Engineer: What surface does this nanobody cover on its target, a glycoside hydrolase family 31 TIM barrel domain-containing protein from an unclassified Rotaria?

Target: MFNDYISHNIQFGIINIDSTWATNFNTFIFDPIKFPTIRNMLDGFRKKNIHIVLWMTSMINIDSPNYQYAQDHGYLFNKTIKWWHGPGRLLNYFNVEAVNWWHSQIERLIDDVGPIHAFKV

Starting nanobody: QVQLVESGGGLVQAGGSLRLSCAASGYTLSTANVGWFRQAPGKEREGVAAMNWNGTIILYADSVKGRFTISRDKGKNTVYLQMDSLKPEDTATYYCAADPSRNRFSVFDHWGQGTQVTVSS

Predicted structure:
């Protein structure tokens, strides 16, 4: 689990967590099967002054459990894009409600697992 | 005061079945996020199965997929793990965990004391 999902950049004080950390793209929910003690693990890195970086896109996959909600509320662009993790739609960042929804999920993530230093693509 | 108590563990021959139960006192499991985790001596704790509060997300470790089934009985305030086709590699202490927050599936605040499962070859 640890080695399967974490990029080893520890020598620079950064841990990059691989693209498949969430239950789907993008639920903002750490998969509890893959990371059974995620808060404790990340707190351990924070105590060592290691910065946490998560991989993230601005995409919702069609098979994600939050897809239907986002689609029903008009939060997604109408074009389906096939990418290397399957078909998905991009967040419509011109829709203020969509952006607020996206940010609220990041805030929940931070409440759950503590401070995240950065997100990367 | 919340207590989670696992039961149903024991010694079983490979290929056999066990059903683990998790009962709660001072806590409602029927609308909680719930999970089963396991830890063998000298190994890290790993996730086995998880189900969110309304049952729309059900996750299994790849090593148990098709053999184990998580379920809950809302009337008995009890969560189950049906374990079929057991293998020696399934030998571990099994823990029930729960969290009442509908917005948190990544982190579990309440943990049981564990029940031992031993699978003999």
């Amino acid at each position: 689990m640890f080695n399967d999902y974490i990029s080893h950049n520890i020598q620079f004080g950064i841990i990059n967590i691989d693209s498949t950390w969430a239950t789907n793209f993008n639920t903002f929910i750490f998969d509890p099967i893959k990371f059974p003690t995620i808060r404790n693990m990340l707190d351990g890195f924070r105590k060592k002054n290691i910065h946490i970086v998560l991989w993230m896109t601005s995409m919702i996959n069609i098979d994600s459990p939050n897809y239907q909600y986002a689609q029903d509320h008009g939060y997604l662009f109408n074009k389906t894009i096939k990418w290397w993790h399957g078909p998905g739609r991009l967040l419509n960042y011109f829709n203020v409600e969509a952006v607020n929804w996206w940010h609220s999920q990041i805030e929940r993530l931070i409440d759950d697992v503590g401070p995240i230093h950065a997100f990367k693509v | 005061q919340v207590q989670l108590v696992e039961s149903g563990g024991g010694l079983v021959q490979a290929g056999g079945s066990l059903r683990l139960s998790c009962a709660a006192s001072g806590y409602t499991l029927s609308t909680a996020n719930v999970g089963w985790f396991r830890q063998a001596p000298g190994k890290e704790r790993e996730g086995v199965a998880a189900m969110n509060w309304n049952g729309t997300i059900i996750l299994y470790a790849d090593s148990v997929k098709g053999r184990f089934t998580i379920s809950r009985d809302k009337g008995k305030n009890t969560v189950y793990l049906q374990m079929d086709s057991l293998k020696p590699e399934d030998t571990a202490t099994y823990y029930c965990a729960a969290d009442p927050s509908r917005n948190r599936f990544s982190v579990f605040d309440h943990w049981g004391q564990g029940t031992q499962v031993t699978v003999s070859s």

Analyst: Mainly a hydrophobic stretch of target loop, with I29, F30, P32, I33 and P36, beside a helix bearing the charged R108 and D112. Numbering is sequential along each chain. All structures and changes in binding here are predictions, not measurements.

Engineer: Each mutant is built on the parent, the best design so far. What about L59M+N103E+S106Y?

Analyst: L59 in CDR2 rests on target P32 and I33. In CDR3, N103 touches target R108, and S106 hydrogen-bonds to the backbone of target F30. Predicted binding is reduced. The mutant cannot be placed reliably, so contacts offer no explanation.

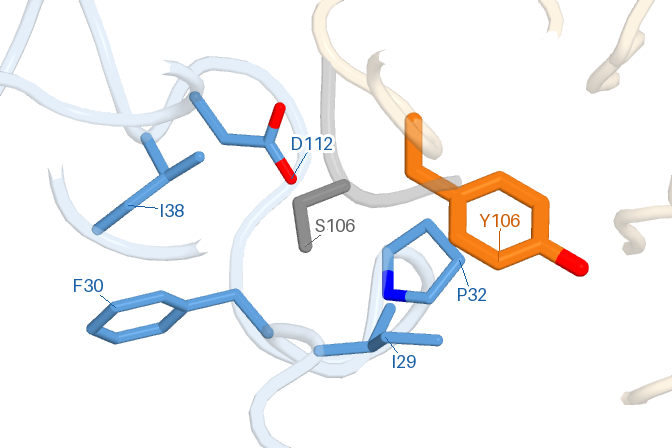
S106Y near target F30 and P32, with the old side chain gray, the new one orange and target residues blue. The close-ups each come from a single predicted structure, whose polar contacts are dashed; the description keeps to bonds found in a majority of the models.

Engineer: And F105H alone?

Analyst: F105 in CDR3 lies against target I29 and P32. The edit is predicted to impair binding. No clear pose emerges; perhaps the more polar ring suits that hydrophobic spot less well.

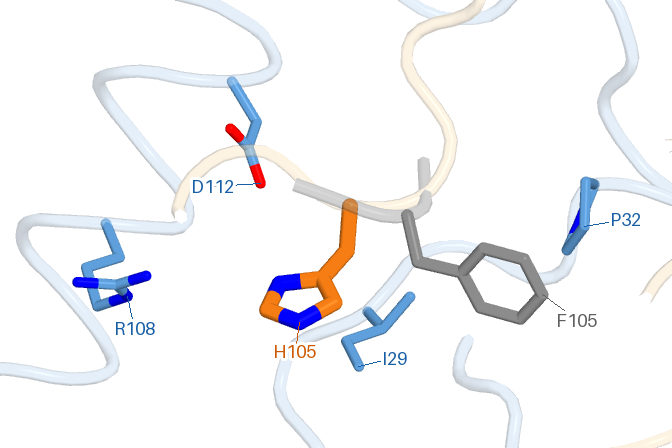
F105H beside target I29 and P32.

Engineer: How does I57S+R104Y+S106I fare?

Analyst: The old residues touch target P65, D112 and F30, respectively. This mutant comes out far behind in the prediction. Its placement is uncertain, and no single edit can be blamed.

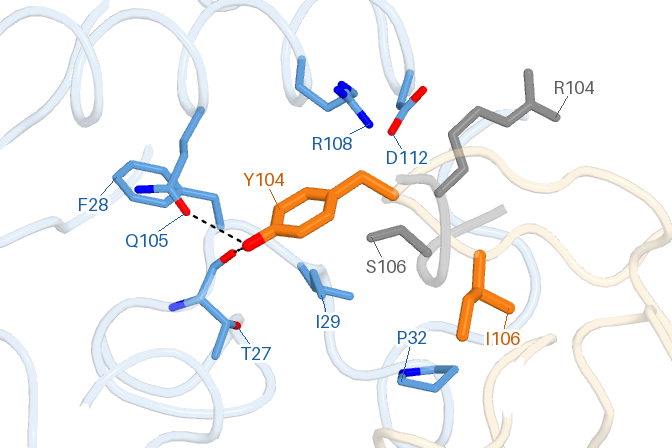
R104Y+S106I with target I29, P32, R108 and D112.

Engineer: What about F105H+S106V+V107H?

Analyst: F105 meets target I29 and P32, S106 bonds to target F30, and V107 touches target D112. Predicted binding is improved, and this becomes the parent. The pose shifts: H105 nestles against target I29 and V113 and hydrogen-bonds to the target's F30 backbone and D112. V106 covers target P32, while H107 meets target T37 and bonds to the backbone of target R39. Binder F37 gains target I33, and the contacts of I57 with target P65 and N103 with target R108 disappear. Since F105H alone falls behind, histidine probably needs its new neighbours to bridge loop and helix.

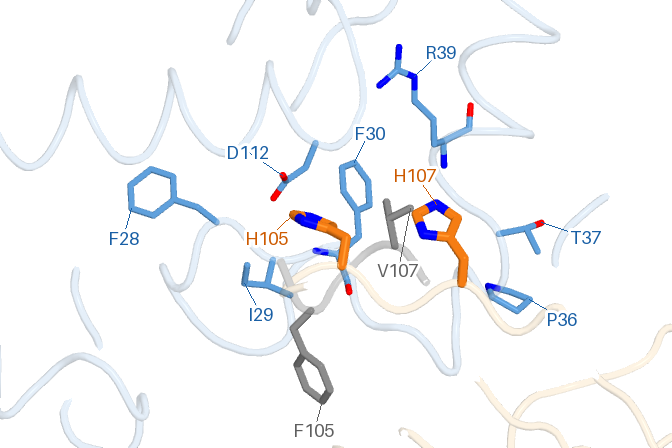
F105H+V107H among target F30, T37, R39 and D112.

Engineer: What does G55D+I57L+V106I do?

Analyst: G55 and I57 have no lasting target contact, while V106 sits on target P32. The predicted effect is positive, and all three edits carry forward. I106 still touches target P32, and D55 and L57 make no consistent contact. Isoleucine may cover the proline more fully, but the contacts don't explain the gain.

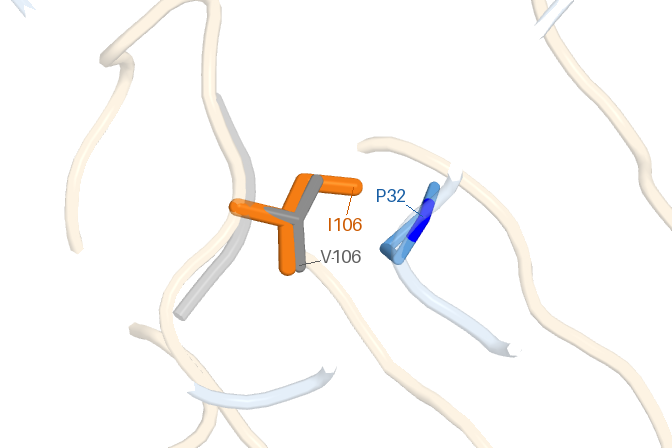
V106I next to target P32.

Engineer: And L59M+H105T+F108K?

Analyst: L59 touches target P32, and H105 bridges target F30 and D112. Binder F108 lies on target P32 and P36, with a backbone hydrogen bond to the latter. Predicted binding is greatly reduced, with no dependable pose. Trading two rings for a short polar side chain and a charged one may dismantle the central packing.

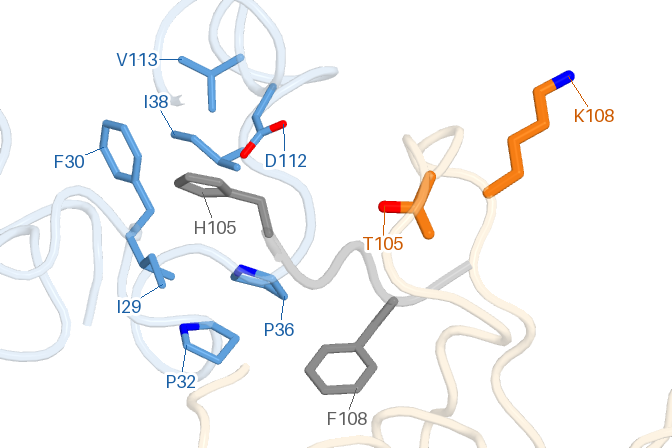
H105T+F108K laid onto the parent's pose, near target F30, P32, P36 and D112.

Engineer: How about L59W+I106T+F108Y?

Analyst: All three old residues press on target P32. The combination is predicted to be very damaging. Its position is unresolved, but added bulk and hydroxyl groups could disturb the hydrophobic cluster around that proline.

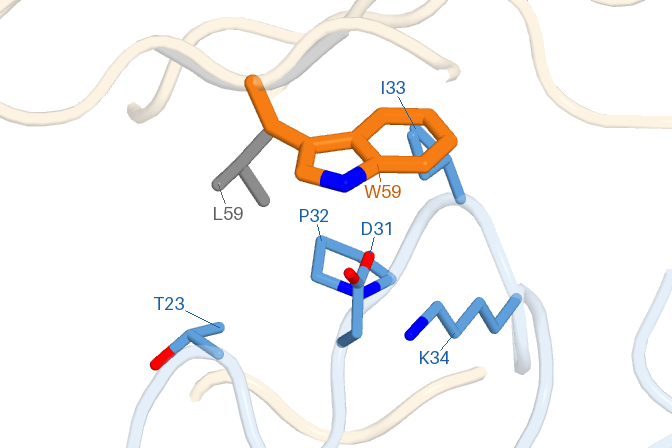
L59W laid onto the parent's pose, by target D31, P32 and I33.

Engineer: What happens with L59N+H105F+F108L?

Analyst: L59 and F108 flank target P32, and H105 bonds to target F30 and D112. The predicted effect is strongly negative. N59 gains a hydrogen bond to target D31, but F105 touches only target P32, and L108 keeps the backbone bond without the packing. Binder F37 also loses target I33. The new bond probably cannot repay these losses.

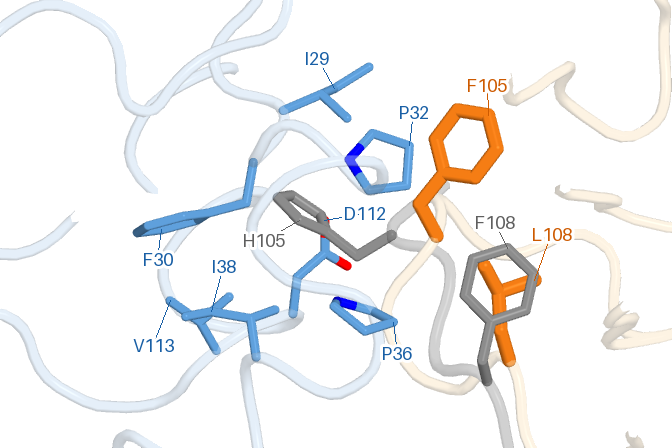
H105F+F108L with target F30, P32, P36 and D112.

Engineer: And A50G?

Analyst: A50 in CDR2 only grazes target P32 and I33. The edit is predicted to be advantageous and joins the parent. G50 hardly reaches the target, but binder L59 now rests against target I33. Removing the methyl group plausibly lets the target loop settle closer.

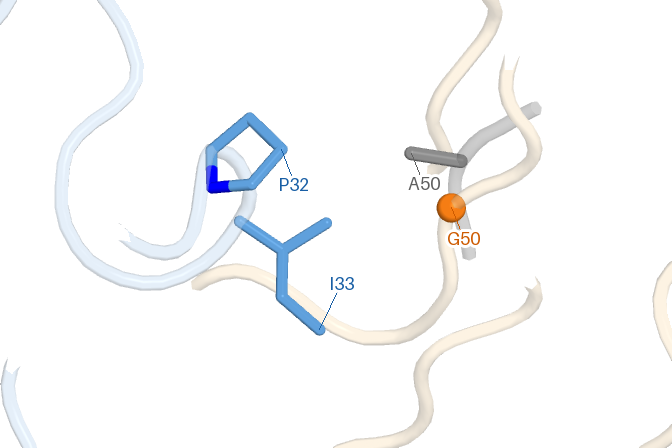
A50G beside target P32 and I33.

Engineer: What about H105R?

Analyst: H105 lies against target I29 and V113, bonding to target F30 and D112. Predicted binding is sharply reduced. R105 touches target I38 and D112, but bonds to the aspartate's backbone without forming a salt bridge, and the link to target F30 is gone. Arginine seems too long for the bridge, despite its complementary charge.

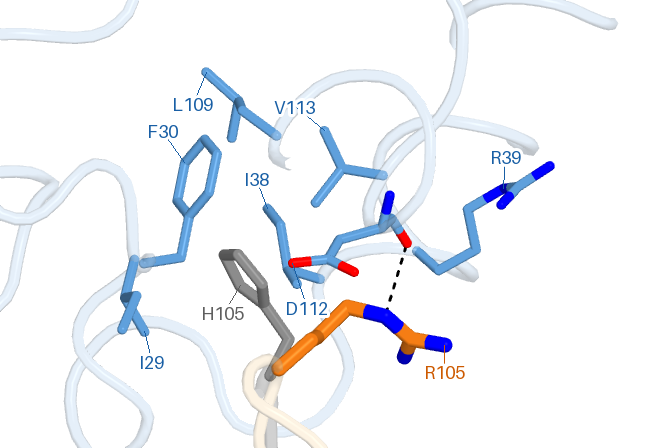
H105R among target F30, I38 and D112.

Engineer: How does L59R+H105M+I106F do?

Analyst: L59 covers target P32 and I33, H105 spans loop and helix, and I106 touches target P32. The mutant falls far behind in the prediction and has no trustworthy pose. Methionine cannot reproduce histidine's hydrogen bonds, though the new charge or bulk could also matter.

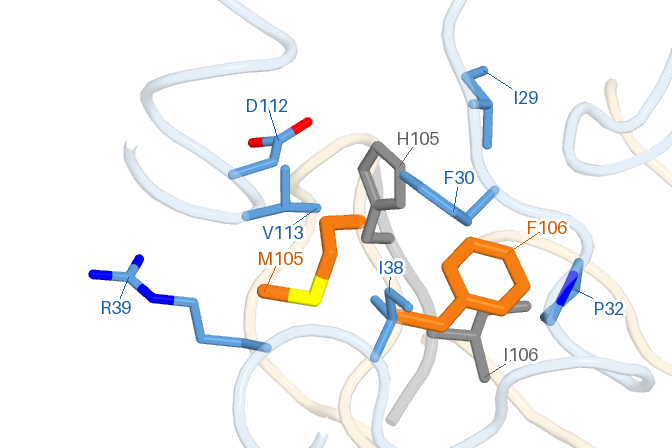
H105M+I106F near target F30, P32 and D112.

Engineer: And L57P+H105W+F108I?

Analyst: L57 brushes target T23, H105 links target F30 and D112, and F108 covers target P32 and P36. These edits are predicted to impair binding severely. With placement uncertain, crowding by tryptophan or distortion of CDR2 by proline is only a guess.

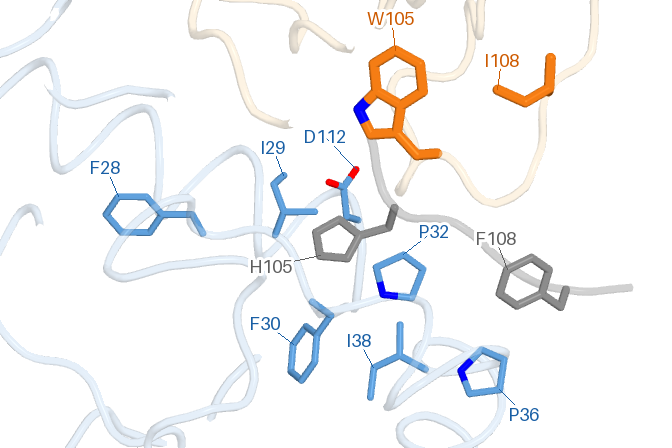
H105W+F108I with target F30, P32, P36 and D112.

Engineer: What does G50R do?

Analyst: G50 is just within reach of target I33. Predicted binding is greatly reduced, and no reliable pose remains. A long, charged side chain probably has no room where even alanine trails glycine.

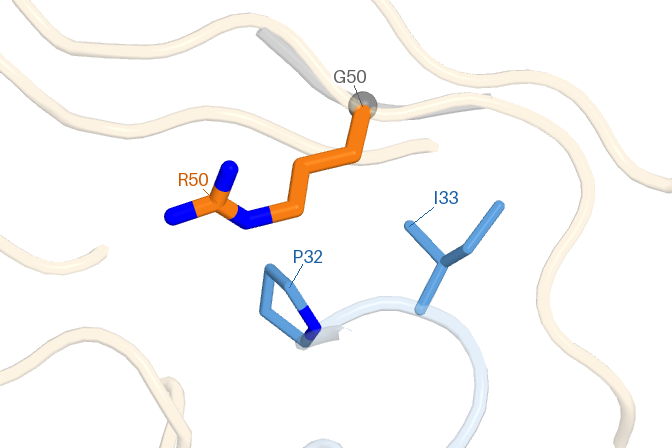
G50R laid onto the parent's pose, beside target P32 and I33.

Engineer: How about L59F+R104P+F108Y?

Analyst: L59 and F108 sit around target P32. R104 lies along target I29 and forms a salt bridge with target D112, close to the like charge of target R108. The predicted effect is strongly negative, leaving the pose undetermined. Proline cannot make that salt bridge and may bend CDR3, but its share cannot be separated.

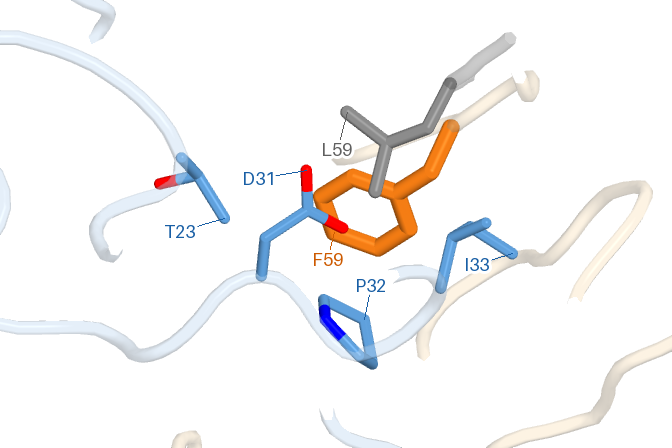
L59F near target T23, P32 and I33.

Engineer: And G50V+L57V+R104K?

Analyst: G50 and L57 skim target I33 and T23, respectively, and R104 pairs with target D112. This mutant comes out far behind in the prediction. V50 now presses on target P32 and I33, while binder F37 loses target I33 and binder F108 loses target P32. K104 loses the salt bridge but stays near target R108. Valine may wedge the loop away, and lysine may keep the repulsion without the attraction.

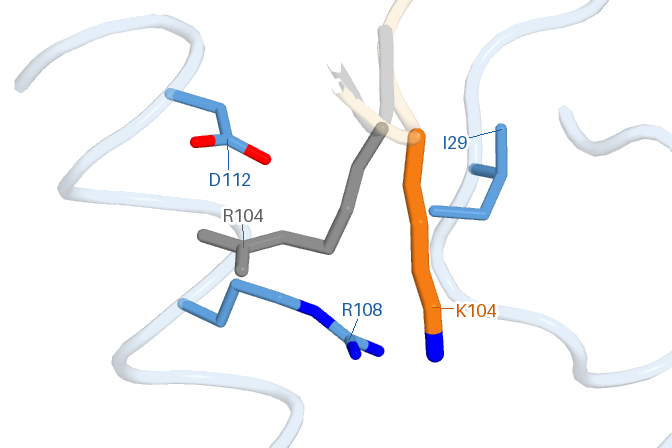
R104K with target I29, R108 and D112.

Engineer: What about H105L?

Analyst: H105 both packs and hydrogen-bonds between the target's loop and helix. Predicted binding is reduced. L105 touches target I38, D112 and V113 but makes neither hydrogen bond. The setback is smaller than with arginine, suggesting that compact hydrophobic packing replaces part of histidine's role.

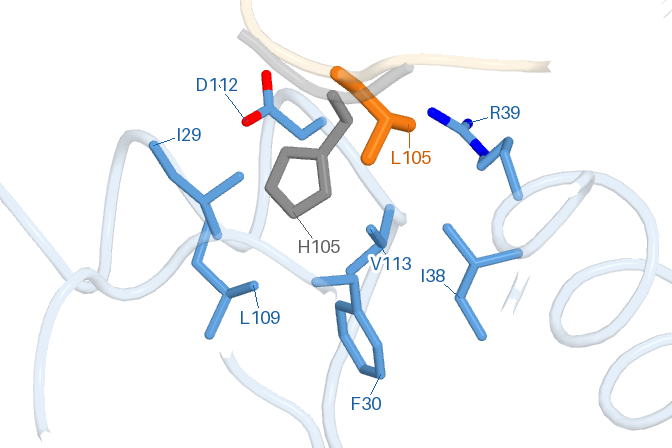
H105L among target I38, D112 and V113.

Engineer: How does L57Y+L59D+R104K fare?

Analyst: L57 lightly meets target T23, L59 covers target P32 and I33, and R104 pairs with target D112. The set is predicted to be highly damaging. No pose is convincing; aspartate probably suits the hydrophobic loop poorly, and lysine may again miss the salt bridge.

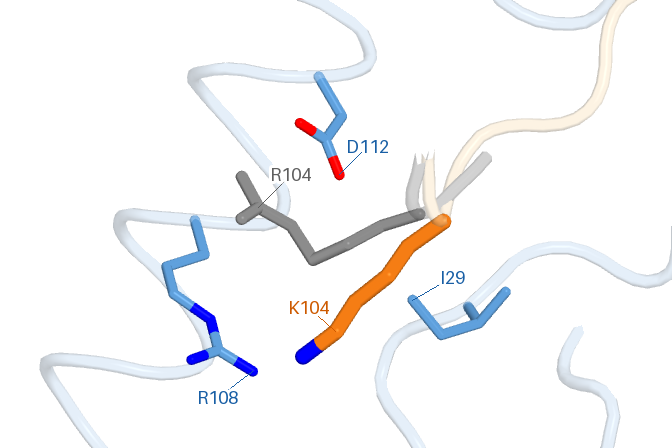
R104K laid onto the parent's pose, near target I29, R108 and D112.

Engineer: Which design is best overall?

Analyst: The one carrying A50G+G55D+I57L+F105H+S106I+V107H. Its predicted binding is greatly improved over the start, and its interface is modelled with confidence.

Its sequence: QVQLVESGGGLVQAGGSLRLSCAASGYTLSTANVGWFRQAPGKEREGVAGMNWNDTLILYADSVKGRFTISRDKGKNTVYLQMDSLKPEDTATYYCAADPSRNRHIHFDHWGQGTQVTVSS

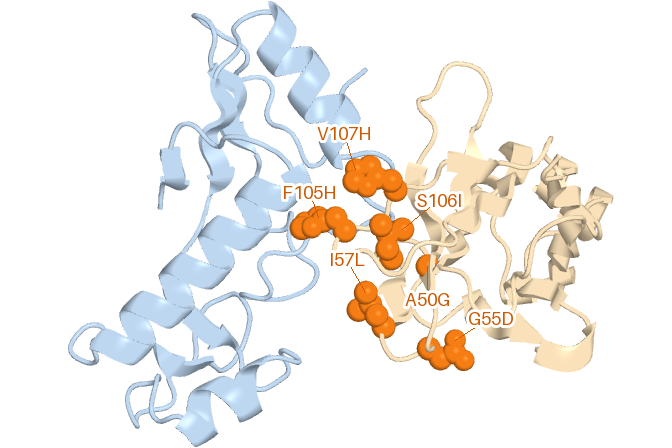
The whole final complex, with the target pale blue, the binder pale orange and side chains that differ from the start as orange spheres.

Engineer: So what does this target want from a binder?

Analyst: The predictions favor hydrophobic cover for target P32, I33 and P36, supplied by binder L59, I106 and F108 with framework F37 and W111. Backbone hydrogen bonds from binder G47 and F108 pin the same loop, and glycine at binder position 50 appears to leave it room.

Alongside that, they favor precisely placed polar groups: R104 pairing with target D112, H107 bonding to the backbone of target R39, and H105 linking target F30 to D112, provided its CDR3 neighbours support that pose.

Single edits argue against arginine at binder position 50 and against arginine or leucine at 105. Charged or bulkier residues at 59 and 108, and replacements for R104, also look best avoided, though that evidence comes only from combined edits.